Sequence changes in an antibody Fv designed against EthD

A phenylalanine on a helix, flanked by small alanine residues, marked the binding site on the target, the ethyl tert-butyl ether degradation protein EthD from Helotiales. The site also took in neighboring strands and a lysine-bearing loop. Nothing was measured experimentally; all structures and binding effects were predicted by computation.

Target sequence: MASQEIVVTLLYPATEKFDMNYYLTSHMATVEKQFTPTGLTKWQVVKAAPDTGYSTVCHLWFKSKEAADECFASAGNIMADIPNYTDVKPVTIGGQVVGGN

Starting Fv sequences: VH: EVQLVESGGALVQPGRSLRLSCAASGFDFSYYEMHWVRQAPGKGLEWVSGISSDGSNIGYADSVKGRFTISRDNAKNSLYLQVNSLRAEDTALYYCVKLPQGSGGGKFANGFIDYWGQGTLVTVSS VL: DIVMTQFPLSLPVTPGEPASISCRSSQSLNNFGKLGSIDWYLQKPGQSPQLLIYLIANRASGVPDRFSGSGSGTDFTLKISRVEAEDVGVYYCMQDQFPYTFGQGTRLEIK

Predicted complex (target, then binder):
Amino acid sequence: MASQEIVVTLLYPATEKFDMNYYLTSHMATVEKQFTPTGLTKWQVVKAAPDTGYSTVCHLWFKSKEAADECFASAGNIMADIPNYTDVKPVTIGGQVVGGN
Amino acid sequence: EVQLVESGGALVQPGRSLRLSCAASGFDFSYYEMHWVRQAPGKGLEWVSGISSDGSNIGYADSVKGRFTISRDNAKNSLYLQVNSLRAEDTALYYCVKLPQGSGGGKFANGFIDYWGQGTLVTVSS
Amino acid sequence: DIVMTQFPLSLPVTPGEPASISCRSSQSLNNFGKLGSIDWYLQKPGQSPQLLIYLIANRASGVPDRFSGSGSGTDFTLKISRVEAEDVGVYYCMQDQFPYTFGQGTRLEIK
């Protein structure tokens, strides 16, 4: 039986304005506190390699699609925080986990 | 100071074409994605088209797809909208608009509109 | 396309009183596969629209703190804590998932 676990990946387009310290210590702390009770199981932030067109990538794992949908439906305060660390809005890609270790 | 000045609007018959222009100044035009938004007389706002900073990504509203063509000339700090096969429902004030951040790698940065031009009026009437 | 519905469409307000404008999307702006937001614009009489609130709750430069925005999912609200004469105009919400769509507008007037 395939896992119900899903990943949502947030890709921030390249920008000179990304406050990584704020992002990791304030923004993601809020995300973790707010989303973990509803089904966020892991997060990971990656500084993207040069010349990829992106500066920062965030992966969020959720126990199910329903959990992810519930988290994002109540994420108005999370969205409103974006200008505190960057001047770009992330592109999102969501998908079911179909393999891994 | 950011300025967006539209031109090219006119009174025309249905089926005719116009080329709308927007002269931009006060910012590095080549870095920012640009859009057109229109407002029919006495009506609300409708997004029409957008183009990424390097011109590699372009979007159109369904109502204008196939008839309108957006383009930009970064050397001239200018945005264009070729409006063909005009219909009565295309009658509107056409705004040139700027978003606050450019789109790296040909992608729309998306987001909010931070500056609006004064608009250029297109009237399509028989 | 996502339809944005504003209410009320007409909002007469006594100066000094609060005002509230709602904007509802035809589907959730946020889910597994999309991350949408709402911006608010004010079009004063005879002027082009101007940015008021972006990314749900952030005031644009020069916008007084009597303006605030909130919401998530399908329901978003713009509030004015005390309406002043200079606030007269038409308020539009906009969602930023392609294709971008606006609410039909709320005309705020002093009664």

Residues were numbered sequentially along each chain. In the starting model, light-chain CDR-L1 placed Asn30, Phe32 and Leu35 against the target's helical and strand surfaces, while CDR-L2 covered target Gly76, Met79, Ala80 and Pro83. Light-chain Asp96 formed a salt bridge with target Lys89, and heavy-chain CDR-H3 met the same loop. Each round was compared with the parent sequence, the best design up to that point.

Round 1 combined heavy-chain p.Ala109Glu with light-chain p.Ile56Leu and was computed to be unfavorable. Ala109 in CDR-H3 had grazed target Lys89, and Ile56 in CDR-L2 had rested on target Gly76 and Met79. The variant could not be placed reliably, so the effects of the added charge and the shifted side-chain branch remained unresolved.

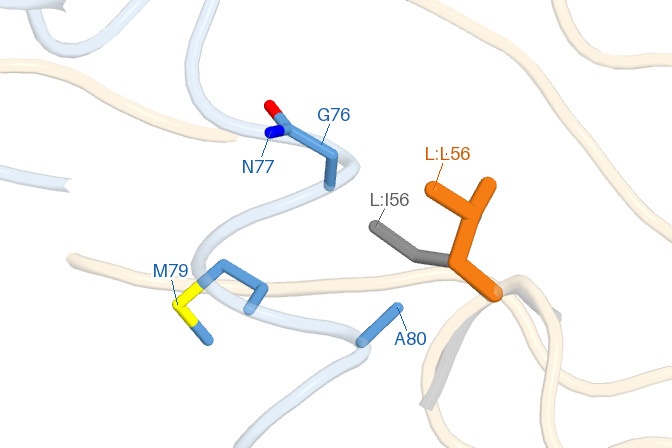
Light-chain p.Ile56Leu near target Gly76 and Met79, with the old side chain gray, the new one orange and target residues blue. The close-ups each come from a single predicted structure, whose polar contacts are dashed; the text follows the consensus of the predictions, so the two can differ.

In round 2, light-chain p.Asn30Asp and p.Phe32Leu were computed to be strongly unfavorable. Asn30 had lain against target Phe72. Phe32 had contacted target Ile6, Lys65, Gly94 and Gly95, with its backbone hydrogen-bonded to target Asp69. No dependable complex emerged. Losing the broad ring or adding an acid near Asp69 could each have contributed.

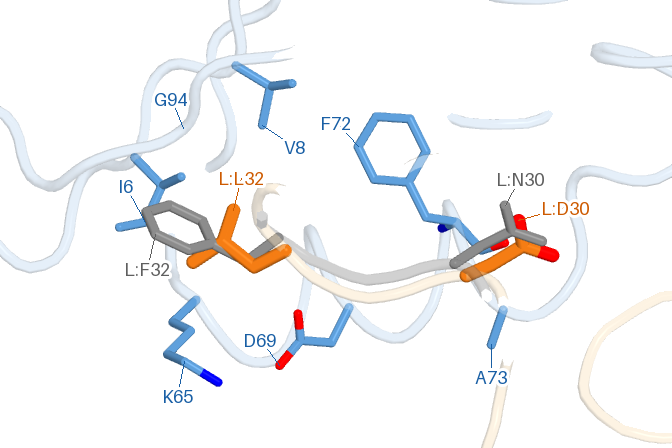
Light-chain p.Asn30Asp and p.Phe32Leu with target Ile6, Lys65, Asp69 and Phe72.

Light-chain p.Phe32Trp, in round 3, was computed to be neutral and was not kept. Tryptophan preserved the contacts with target Ile6, Lys65, Gly95 and Asp69, though not Gly94. Light-chain Asn31 gained a hydrogen bond to target Lys65, and light-chain Leu35 reached target Pro90. The surface apparently accommodated a larger aromatic ring.

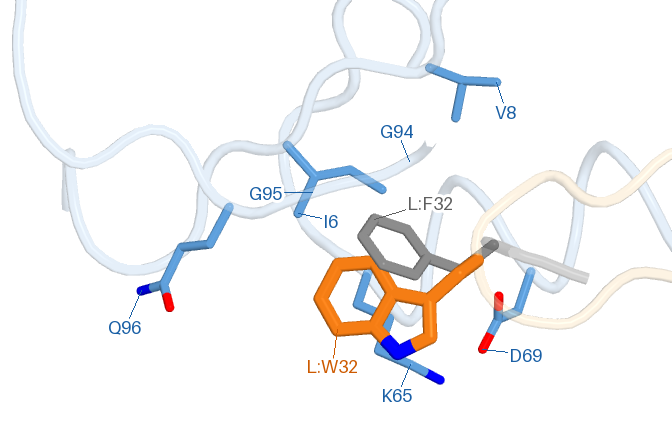
Light-chain p.Phe32Trp among target Ile6, Lys65, Asp69 and Gly95.

Round 4 introduced light-chain p.Gly36Ile, with essentially no computed effect. Both residues only brushed target Met79 and Lys89, so the added bulk found little to cover. Elsewhere, CDR-L1 gained hydrogen bonds to target Ala73 and Thr92 and a contact with Val8, without a net benefit.

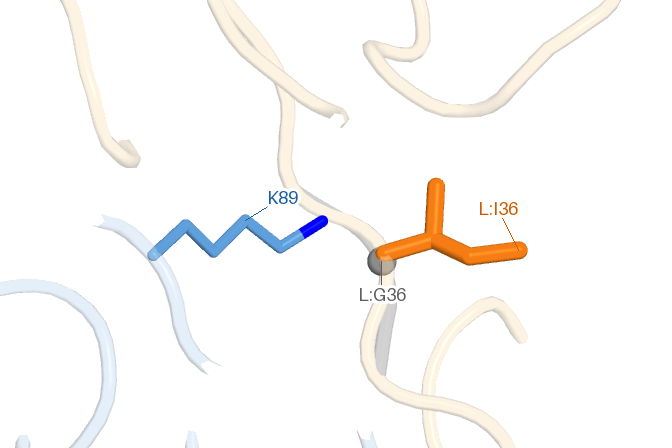
Light-chain p.Gly36Ile beside target Lys89.

Heavy-chain p.Lys107Ala was computed to be neutral in round 5. Neither residue at this CDR-H3 position held a lasting contact with the target, which probably explained why the charge was dispensable. Heavy-chain Gln101 gained a hydrogen bond to the backbone of target Lys89, but the parent sequence stood.

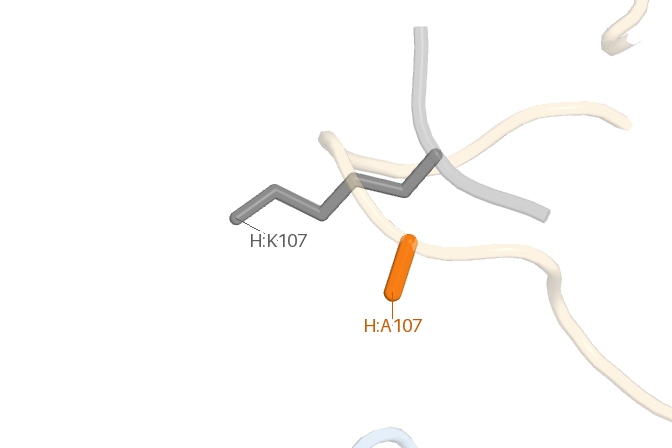
Heavy-chain p.Lys107Ala, with the old binder overlaid on the new pose and no target residue near enough to draw.

For round 6, the change was light-chain p.Leu35Tyr, and it was computed to be unfavorable. Leucine had nestled among target Phe72, Met79 and Thr92, with its backbone hydrogen-bonded to target Lys89. The variant's placement was uncertain, but a longer, rigid ring ending in a hydroxyl plausibly fitted this largely nonpolar patch less well.

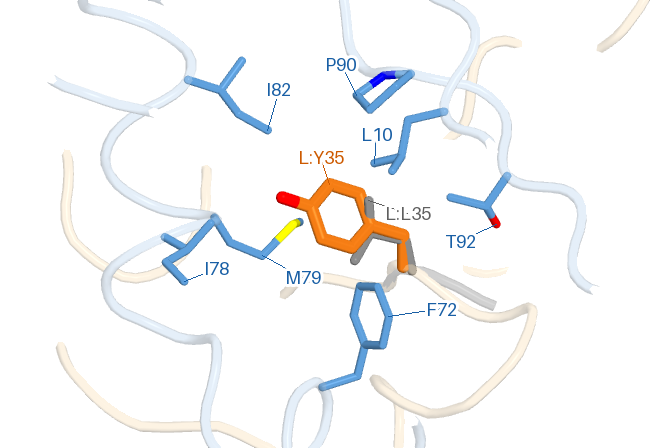
Light-chain p.Leu35Tyr among target Leu10, Phe72, Met79 and Thr92.

Round 7 paired light-chain p.Phe32Tyr with p.Asn58Thr, a combination computed to be highly unfavorable. Asn58 in CDR-L2 had hydrogen-bonded to the backbone of target Ala80 and leaned on Pro83. Threonine may have been too short for that bond, or the tyrosine hydroxyl may have been poorly accommodated near target Ile6. Neither change was isolated, and no reliable structure was obtained.

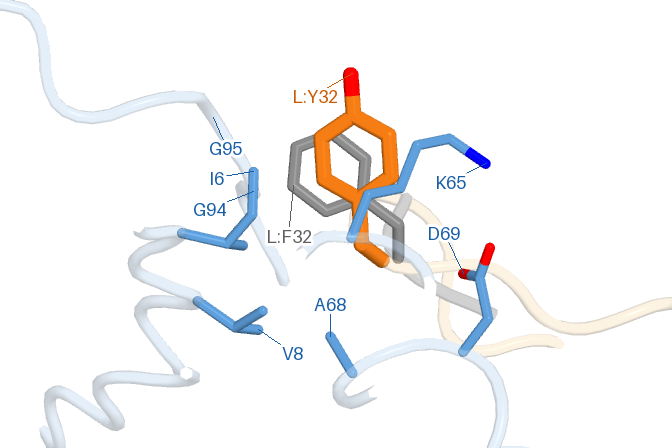
Light-chain p.Phe32Tyr with target Ile6, Val8, Lys65 and Asp69.

In round 8, light-chain p.Lys34Ser made no appreciable computed difference. Lysine and serine alike only skimmed target Thr92, suggesting that this CDR-L1 side chain contributed little despite its closely engaged neighbors.

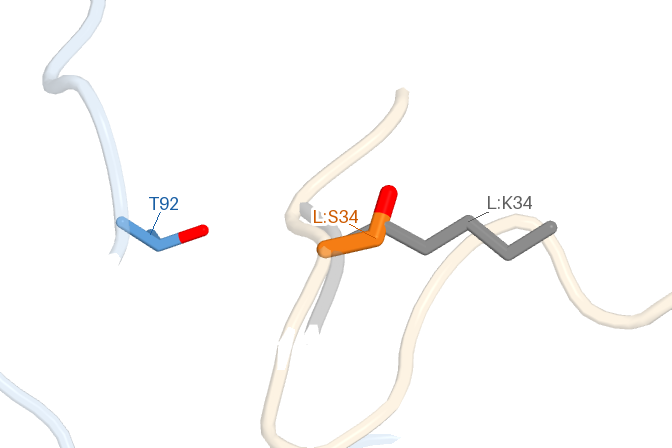
Light-chain p.Lys34Ser next to target Thr92.

Light-chain p.Asn30Ala and p.Phe32Gly, made together in round 9, were computed to be strongly unfavorable. They shortened the side chain facing target Phe72 and removed the ring spanning target Ile6, Lys65, Gly94 and Gly95. The binding mode became indeterminate. Glycine could have both vacated that surface and loosened the loop, although this round alone could not apportion the loss.

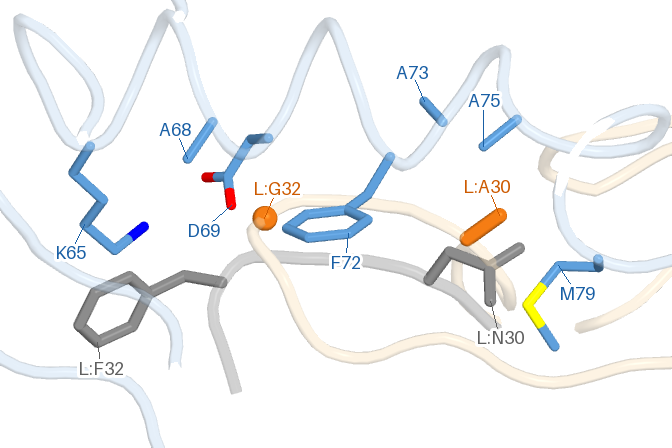
Light-chain p.Asn30Ala and p.Phe32Gly overlaid on the earlier pose, near target Lys65, Asp69 and Phe72.

Round 10 tested light-chain p.Ile56Ser, which was computed to be unfavorable by a wide margin. Isoleucine had covered target Gly76 and Met79, where glycine left the helix surface open to a close-fitting hydrophobic group. The variant gave no trustworthy complex, but small, polar serine presumably could not supply that packing.

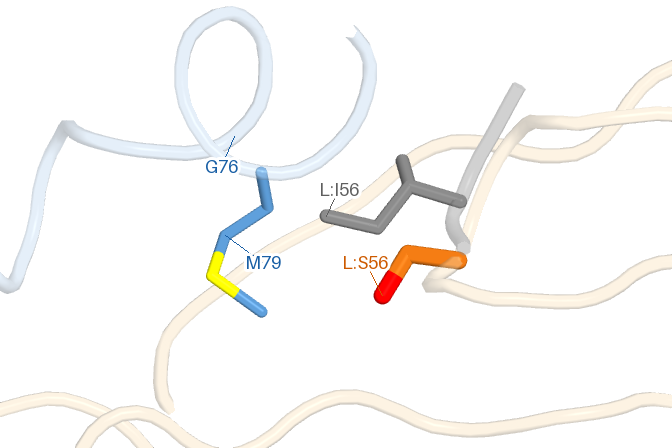
Light-chain p.Ile56Ser opposite target Gly76 and Met79.

With heavy-chain p.Lys107Phe in round 11, the computed result was about level with the parent sequence. Like lysine and alanine, phenylalanine found no persistent partner on the target. A hydrogen bond from light-chain Ser72 to the backbone of target Ala73 disappeared without evident cost.

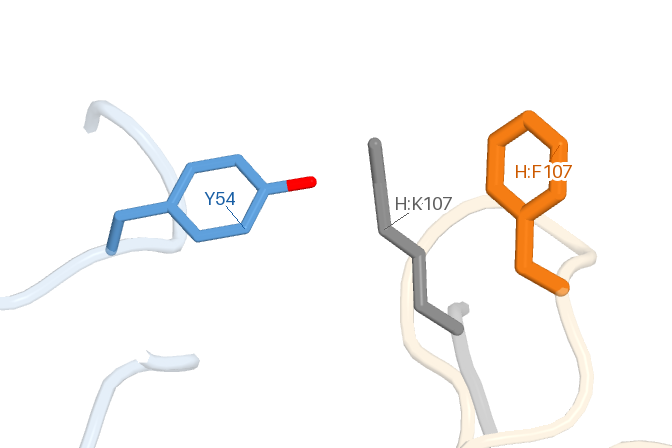
Heavy-chain p.Lys107Phe with target Tyr54.

Round 12 joined heavy-chain p.Gln101Gly to light-chain p.Phe32Gly and was computed to be very unfavorable. Gln101 in CDR-H3 had rested against target Val88, so the changes stripped side chains from two separate parts of the interface. No well-defined complex remained. Loss of the Phe32 ring, shared with round 9, was a plausible cause.

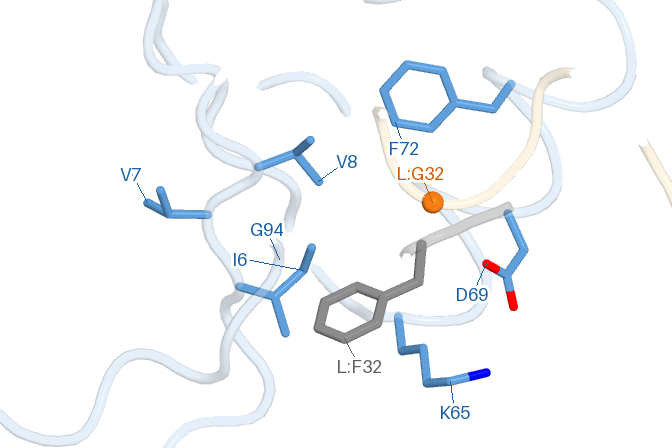
Light-chain p.Phe32Gly superposed on the earlier pose, with target Ile6, Val8, Lys65 and Gly94.

In round 13, light-chain p.Asn30Ala alone was computed to be favorable, and it entered the parent sequence. Alanine contacted target Phe72 as asparagine had. A methyl group may have suited the aromatic ring better than an amide that had to shed water. The result also pointed to p.Phe32Gly as the damaging change in round 9.

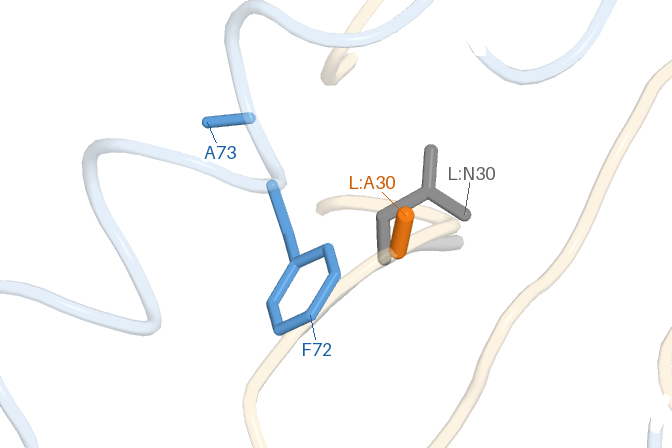
Light-chain p.Asn30Ala beside target Phe72 and Ala73.

Round 14 added light-chain p.Gly33Leu, which was computed to be favorable and was carried forward. Glycine had scarcely reached target Thr92, whereas leucine formed a backbone hydrogen bond to it. Light-chain Phe32 meanwhile lost contact with target Gly95. Replacing flexible glycine may have steadied the loop, since a similar bond had appeared in round 4 without benefit.

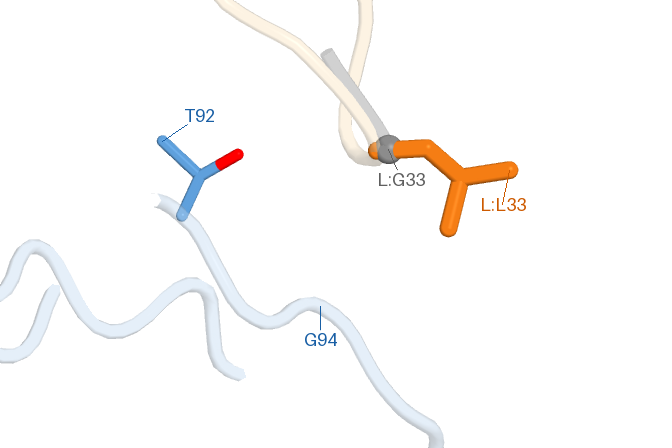
Light-chain p.Gly33Leu near target Thr92 and Gly94.

Light-chain p.Phe32Leu and p.Leu55Phe were computed to be strongly unfavorable in round 15. In the parent sequence, Phe32 had contacted target Ile6, Lys65 and Gly94, and Leu55 in CDR-L2 had fitted against target Ile82, Pro83 and Lys89. The variant could not be positioned with confidence. The result echoed round 2, which also put leucine at position 32, although crowding at position 55 was possible too.

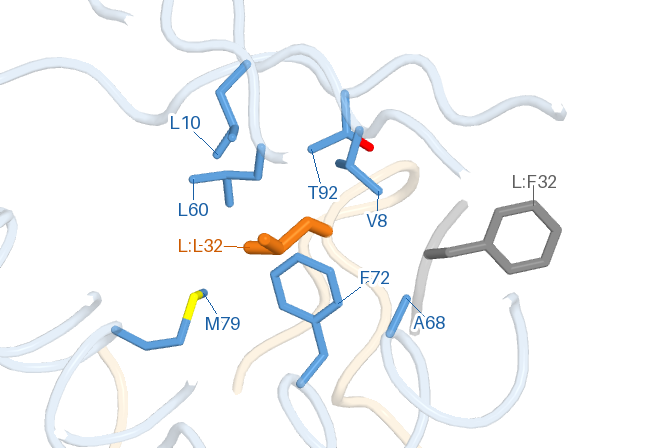
Light-chain p.Phe32Leu overlaid on the earlier pose, with target Val8, Leu10, Phe72 and Met79.

Round 16 brought light-chain p.Asn31Thr and p.Phe32Trp; the pair was computed to be favorable and was retained. Threonine, like asparagine, only grazed target Asp69 and Phe72. Tryptophan kept the contacts of phenylalanine and regained target Gly95, while light-chain Leu33 lost its bond to target Thr92. The broader ring may have helped in the altered loop, but it had been neutral in round 3 and was not isolated here.

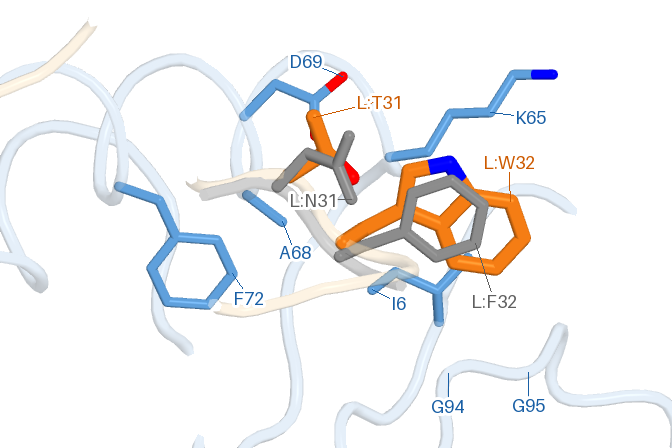
Light-chain p.Asn31Thr and p.Phe32Trp with target Ile6, Lys65, Asp69, Phe72 and Gly95.

In round 17, heavy-chain p.Ala109Gln with light-chain p.Thr31Asn was computed to be neutral, leaving the parent sequence in place. Glutamine lightly touched target Pro13 and Lys89, where alanine had made no stable contact. Light-chain position 31 stayed peripheral, and light-chain Leu55 lost contact with target Ile82. Tolerance of the reversion suggested that Thr31 mattered little, unless the two changes offset each other.

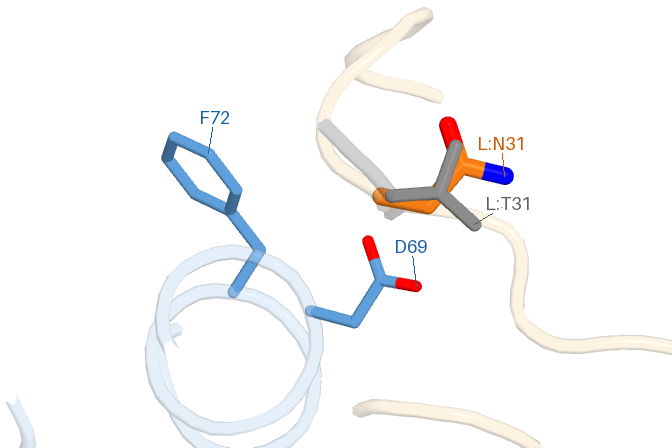
Light-chain p.Thr31Asn near target Asp69 and Phe72.

The best design came from round 16 and carried light-chain p.Asn30Ala, p.Asn31Thr, p.Phe32Trp and p.Gly33Leu, all in CDR-L1. It was computed to be far more favorable than the starting Fv, with a confidently predicted interface.

Final Fv sequences: VH: EVQLVESGGALVQPGRSLRLSCAASGFDFSYYEMHWVRQAPGKGLEWVSGISSDGSNIGYADSVKGRFTISRDNAKNSLYLQVNSLRAEDTALYYCVKLPQGSGGGKFANGFIDYWGQGTLVTVSS VL: DIVMTQFPLSLPVTPGEPASISCRSSQSLATWLKLGSIDWYLQKPGQSPQLLIYLIANRASGVPDRFSGSGSGTDFTLKISRVEAEDVGVYYCMQDQFPYTFGQGTRLEIK

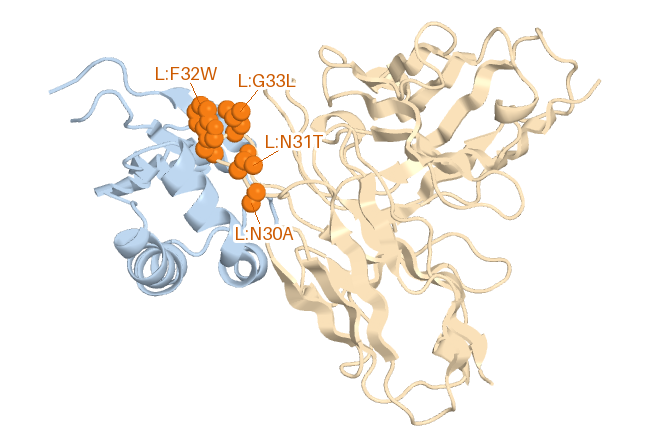
The final complex, with the target pale blue, the binder pale orange and side chains that differ from the start as orange spheres.

Overall, the predictions favored an interface carried by the light chain. In CDR-L1, they favored small, nonpolar alanine at position 30 against target Phe72, phenylalanine or tryptophan at 32 across target Ile6, Lys65, Gly94 and Gly95, leucine over glycine at 33, and leucine at 35 among target Leu10, Phe72, Met79 and Thr92. In CDR-L2, they favored hydrophobic isoleucine at 56 over target Gly76. The best model also kept light-chain Tyr54, Leu55 and Asn58 around target Pro83, hydrogen bonds from light-chain Ser72 and Gly73 to target Ala73, and both light-chain Asp96 and heavy-chain Gln101 at target Lys89, though none of these was varied alone. Light-chain positions 34 and 36 and heavy-chain position 107 tolerated the replacements tried. The predictions disfavored light-chain tyrosine at 35, serine at 56 and glycine at 32, as well as every paired change that put leucine or tyrosine at 32.